# Substitutions in a minibinder for an aminoglycoside adenylyltransferase

The target is an aminoglycoside adenylyltransferase from the Patescibacteria group.

Target sequence: MTVNKYTRQLEDLALRIAKAAKESKKDYFIGGGLAIDFFYGQITRNHHDIDFHPILEDTVWWIEWFKSRGYKVTNRLDPKFPETWRVYNFEGEAIIDMWPLQQENGVLLINCEGKYVDAGRYWKETKLVDYKKVDIRIENPQRVLEQKTRHASQSQKYRRVDLHDFKLLGKEPK

Starting binder: SLSSEGLSEEERKKMRKKLLKIIEKLKKKAKKSKTKNKRKKRTIKENLESAEKVVKHYKKFNLKQVLEQLKFVLELID

All structures are predictions, and each gain, loss or retention of binding is assessed by computation, not by measurement.

1. N47M+V54F is expected to reduce affinity relative to the starting design, our first incumbent. In binder helix 2, Met47 trades the asparagine's hydrogen bond to target Tyr88 for packing against Tyr88 and Thr74. Phe54 meets the same target loop residues as valine, Leu77 and Pro79, while binder Phe72 loses Thr74. The extra bulk probably fails to repay the lost bond.

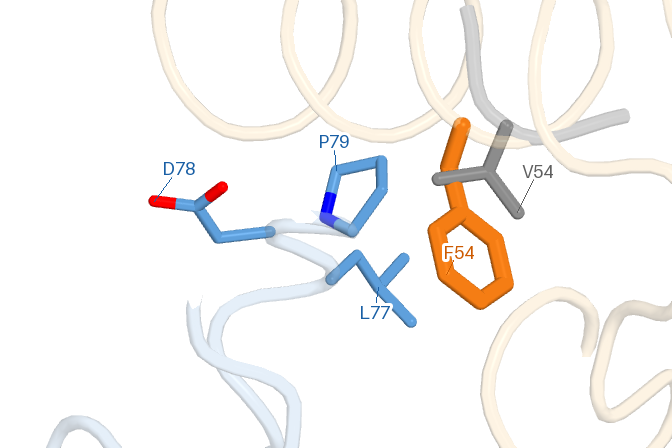
V54F beside target Leu77, Asp78 and Pro79, with the old side chain gray, the new one orange and the target's residues blue. Here and below, any dashes link polar atoms that lie close in one sampled model; a bond that most other predictions lack is treated as absent in the text.

2. K40Y is far inferior by the score. Lys40, in helix 2, only grazes the target's Glu91–Glu93 loop; tyrosine lies against Glu91 and Gly92 and hydrogen-bonds to the Phe90 backbone. However, binder Asn37 lets go of target Glu93, and binder Arg39 of target Tyr6. The ring may disturb its neighbors, and it also removes a positive charge beside an acidic loop.

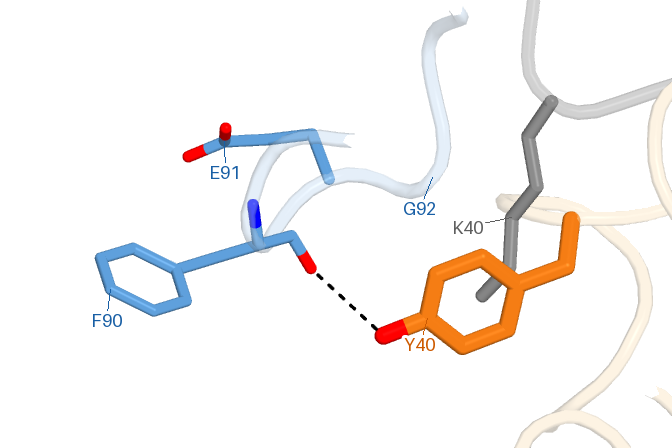
K40Y with target Phe90, Glu91 and Gly92.

3. Y58S+F72A is expected to reduce affinity. Binder loop residue Tyr58 rests on target Pro79, and Phe72 in helix 3 covers target Lys72, Thr74 and Tyr88. Serine and alanine hardly reach these surfaces. A new hydrogen bond from binder Thr43 to the target's Ala94 backbone apparently cannot make up for the loss of two rings.

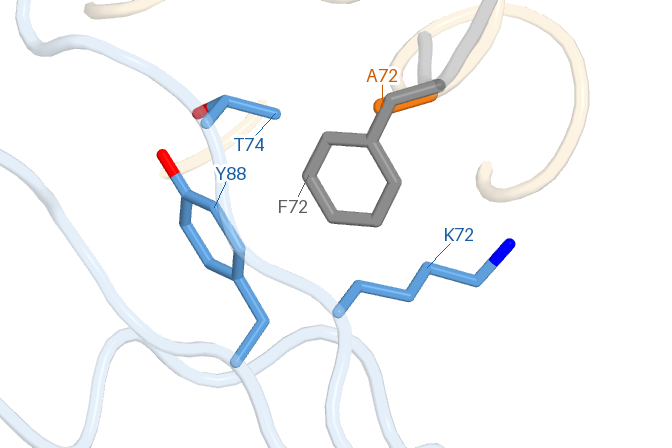
F72A with target Lys72, Thr74 and Tyr88.

4. With T43I+L76I, a large drop in affinity is expected. Isoleucine at 43, in helix 2, still touches target Tyr88 but lacks a hydroxyl, and the hydrogen bond to the Gly92 backbone disappears. Near the binder's C-terminus, Ile76 loses leucine's contact with Gly92. Binder Asn37 and Glu46 also part from target Glu93 and Arg86, so either substitution could be loosening this region.

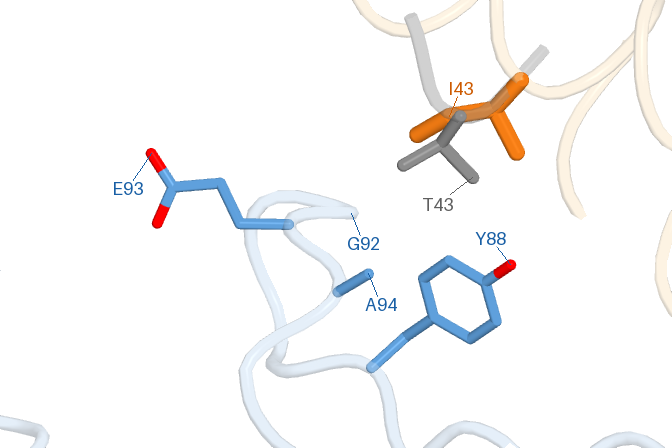
T43I with target Tyr88, Gly92, Glu93 and Ala94.

5. The score puts N37F+F61M far below the incumbent. Both positions lie in binder loops. Met61 keeps phenylalanine's contact with target Leu77, whereas Phe37 gives up the hydrogen bond to target Glu93 and finds no lasting partner. That bond is the visible loss, though the two substitutions are not tested separately.

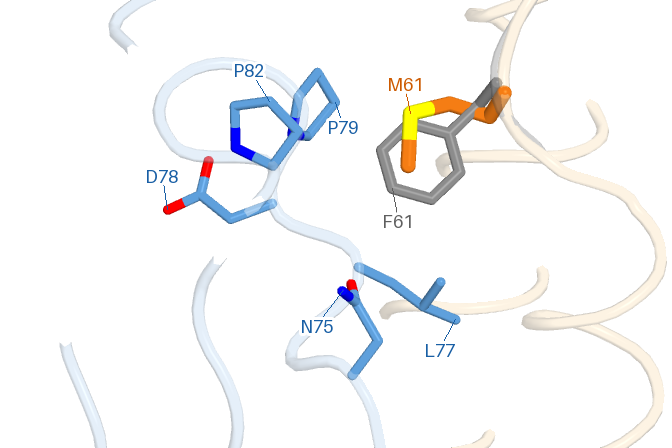
F61M with target Asn75, Leu77, Asp78, Pro79 and Pro82.

6. S50Y is inferior by the score. The helix 2 serine just brushes target Arg76 and Leu77. Tyrosine settles against Leu77, but binder Val66 loses that same leucine, suggesting that the ring rearranges existing packing more than it adds any.

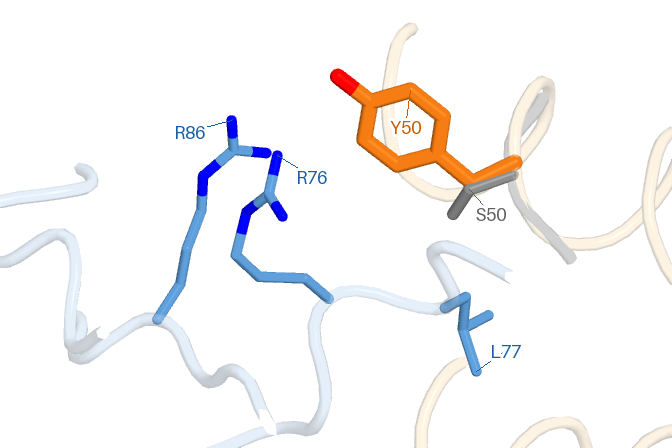
S50Y with target Arg76, Leu77 and Arg86.

7. F61Y+Q65H is expected to enhance affinity and becomes the incumbent. Where Phe61 meets only target Leu77, tyrosine also lies against Asp78, Pro79 and Pro82, and hydrogen-bonds to Asn75 and the Asp78 backbone. A ring with a polar tip seems well suited to this mix of prolines and polar groups. In helix 3, His65 keeps glutamine's contact with target Asn75 and adds Trp85. The pair prevails even though binder Glu46 loses its salt bridge to target Arg86.

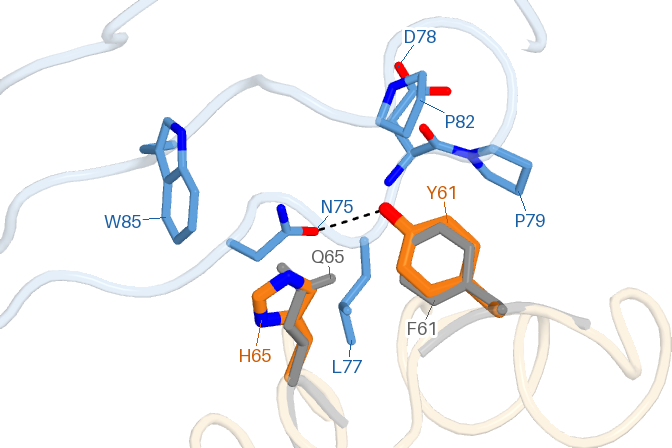
F61Y+Q65H with target Asn75, Leu77, Asp78, Pro79, Pro82 and Trp85.

8. T43K is expected to reduce affinity sharply. Threonine's packing on target Tyr88 and its bond to the Gly92 backbone give way to a positive charge near target Arg86, a likely source of repulsion. Binder Lys40 and Asn47 gain hydrogen bonds, but Arg39 slips off target Glu93, Tyr61 loses its bond to target Asp78, and His65 leaves target Trp85. This single substitution appears to unsettle the whole interface.

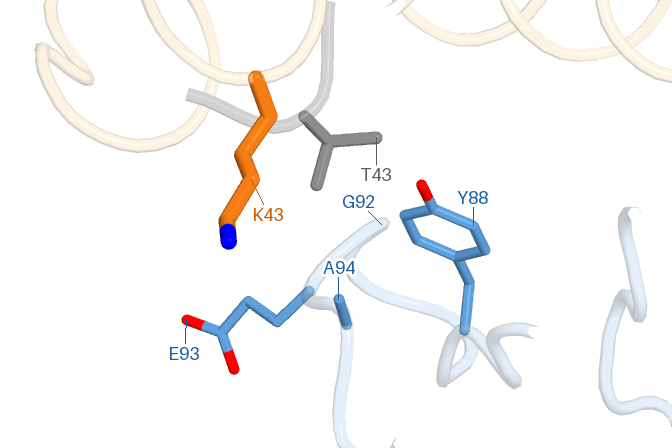
T43K with target Tyr88, Gly92, Glu93 and Ala94.

9. By the score, H65N is inferior to the incumbent. Asparagine holds on to target Asn75 but not Trp85, and binder Tyr61 loses target Pro82. The return of the salt bridge from binder Glu46 does not rescue the mutant. The histidine ring therefore seems to contribute in its own right, perhaps also by steadying Tyr61.

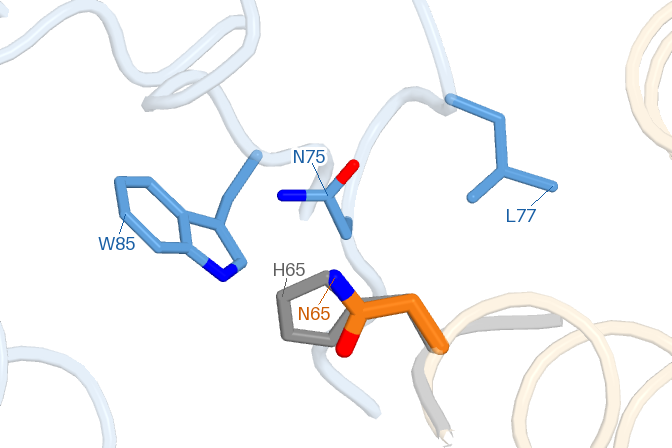
H65N with target Asn75, Leu77 and Trp85.

10. Reduced affinity is expected for T43N+E75W. Asn43 reproduces threonine's contacts with target Tyr88 and Gly92. In helix 3, Trp75 replaces a salt bridge to target Lys72 with packing against Lys72 and Phe90. Losing the charge pair is the more obvious explanation, although a cost from the asparagine cannot be excluded.

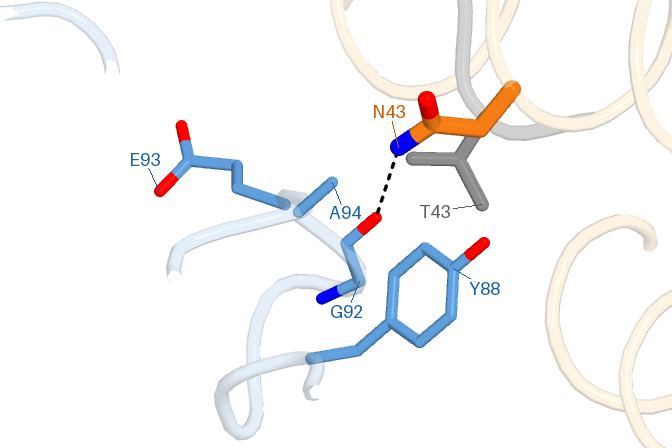
T43N with target Tyr88, Gly92, Glu93 and Ala94.

11. Q69A is superior by the score and is carried forward as the incumbent. Gln69, in helix 3, lies against target Leu77, whereas alanine only skims Leu77 and Thr74. Binder Ser50 now meets Leu77, Val66 leaves it, and Glu46 regains its salt bridge to target Arg86. Removing a long polar side chain from beside the leucine may let the binder seat better, and alanine also favors a helix.

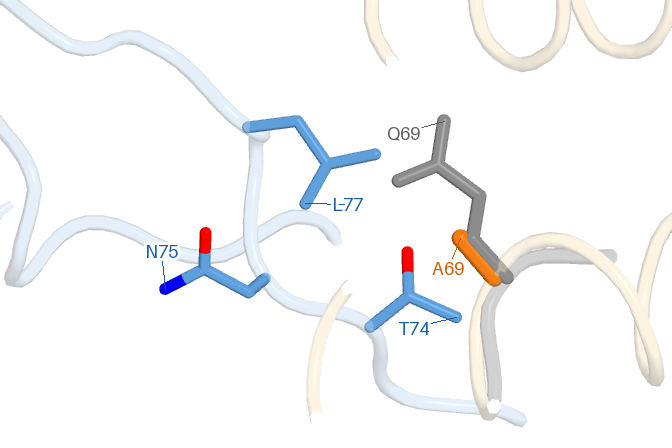
Q69A with target Thr74, Asn75 and Leu77.

12. S50Q+Y61H is expected to reduce affinity. Gln50 adds a hydrogen bond to the target's Leu77 backbone, and binder His65 gains one to target Asn75. The shorter His61 retains target Asn75, Leu77 and Pro82 but loses Asp78 and Pro79. Farther away, binder Asn37 loses its hydrogen bond, Glu46 its salt bridge and Leu76 its contact with target Gly92. Poorer coverage of the target loop and crowding at 50 are both plausible causes.

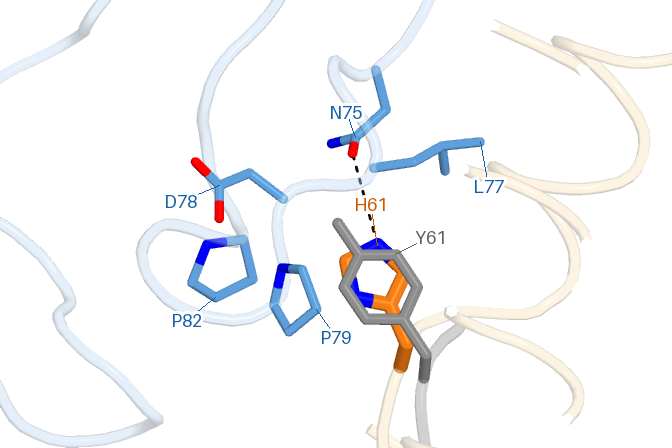
Y61H with target Asn75, Leu77, Asp78, Pro79 and Pro82.

13. H57Y+F72Y is level with the incumbent by the score and is not adopted. Position 57, in helix 2, makes no lasting target contact with either side chain, and Tyr72 covers target Lys72, Thr74 and Tyr88 as phenylalanine does. Binder Arg39 leaves target Tyr6 and forms a salt bridge with Glu93, while binder Lys40 meets target Glu91. These gains seem to balance the loss of binder Asn37's hydrogen bond and Glu46's salt bridge.

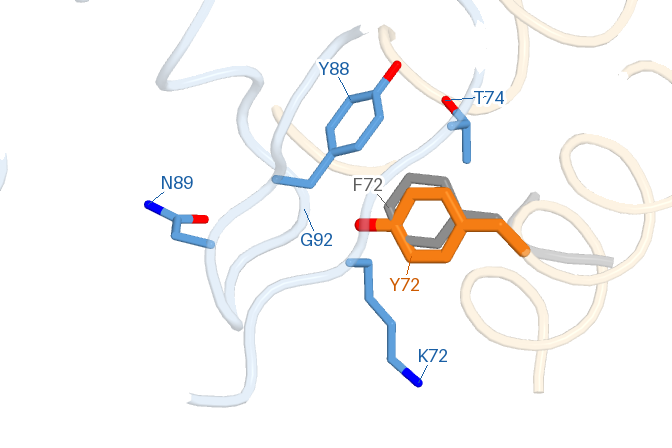
F72Y with target Lys72, Thr74, Tyr88, Asn89 and Gly92.

14. E68D is expected to preserve affinity, so the incumbent stays. The helix 3 glutamate scarcely reaches target Thr74, and the shorter aspartate falls away from it, apparently with little to lose.

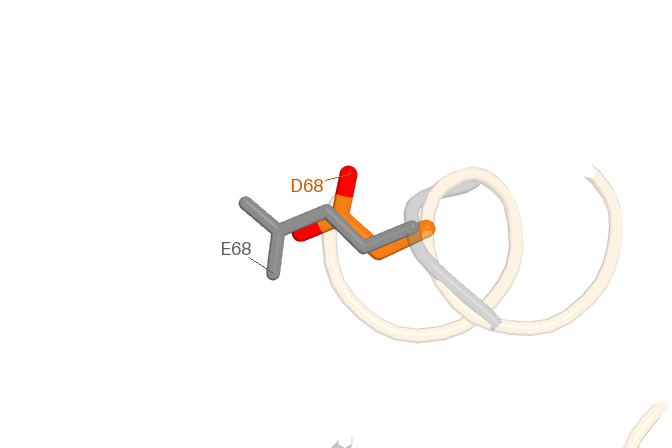
E68D, with no target residue near enough to draw.

15. The score cannot separate F72Y+I77L from the incumbent, which remains in place. Binder position 77, in the C-terminal tail, stays clear of the target. Tyr72 again keeps phenylalanine's contacts, and the same exchanges appear as in mutant 13, suggesting that they follow from the added hydroxyl.

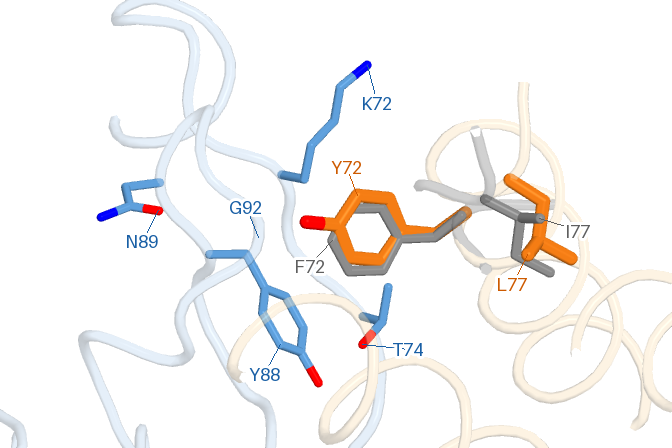
F72Y+I77L with target Lys72, Thr74, Tyr88, Asn89 and Gly92.

16. For R42E, expected affinity is essentially unchanged, and the substitution is not kept. Neither side chain at this helix 2 position engages the target steadily, which probably explains why reversing the charge is tolerated.

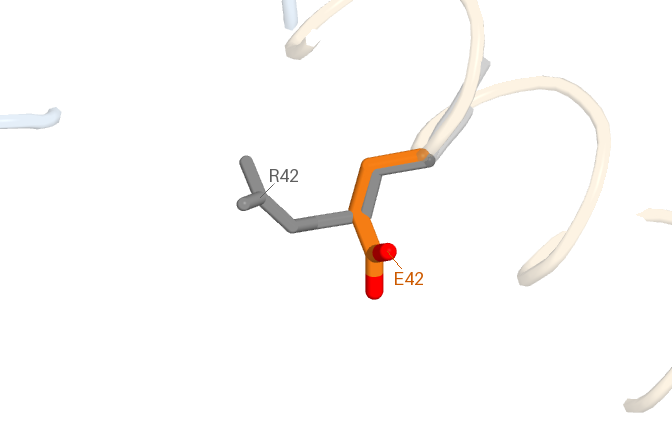
R42E, with no target residue within drawing range.

17. R16K+S33F ties with the incumbent by the score and does not replace it. Binder position 16 lies in helix 1 and position 33 in a loop, and neither has a stable target contact before or after.

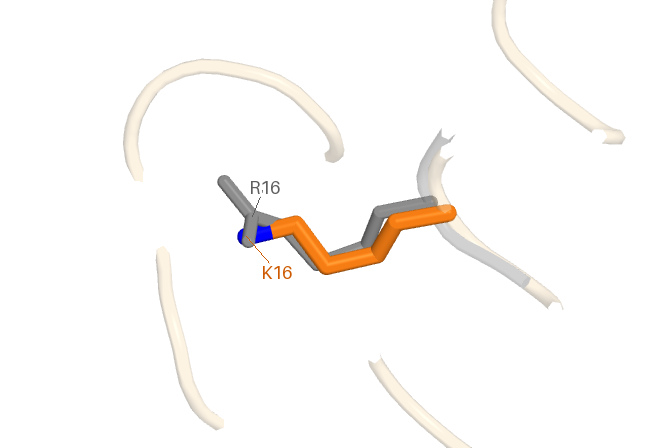
R16K, with no target residue close enough to show.

The best design overall is mutant 11, carrying F61Y+Q65H+Q69A. It is far superior to the starting design by the score, and its interface is predicted with confidence.

Final binder: SLSSEGLSEEERKKMRKKLLKIIEKLKKKAKKSKTKNKRKKRTIKENLESAEKVVKHYKKYNLKHVLEALKFVLELID

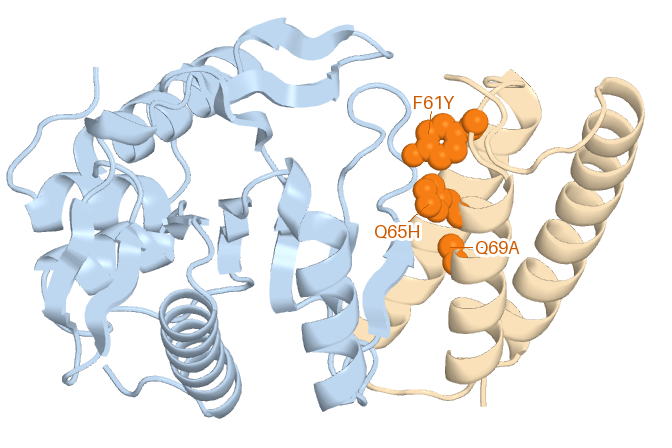
The final complex, with the target pale blue, the binder pale orange and the side chains that differ from the start as orange spheres.

The predictions favor a binder that grips two neighboring patches of this target. At the target's Asn75–Pro82 loop, they favor tyrosine at binder position 61 for packing and hydrogen bonding, and histidine at 65 to reach target Trp85. Binder Val54 and Tyr58 complete the cover of target Leu77 and Pro79, with small residues preferred at 50 and 69.

Around target Tyr88, the predictions favor a small polar residue at binder position 43, threonine being the best tried, to bond to the target's Gly92 backbone. They also support an aromatic ring at 72, either phenylalanine or tyrosine, and Lys40 beside the acidic target loop. Binder Asn47, Glu75, Asn37 and Leu76 meet target Tyr88, Lys72, Glu93 and Gly92, respectively, and look worth keeping, although each is changed only as part of a pair. The salt bridge from binder Glu46 to target Arg86 comes and goes without tracking the outcome.

The predictions disfavor a positive charge at binder position 43, tyrosine at 40 or 50, stripping both rings from 58 and 72, and trading established polar contacts for bulk. Substitutions at the peripheral binder positions 16, 33, 42, 57, 68 and 77 make little predicted difference.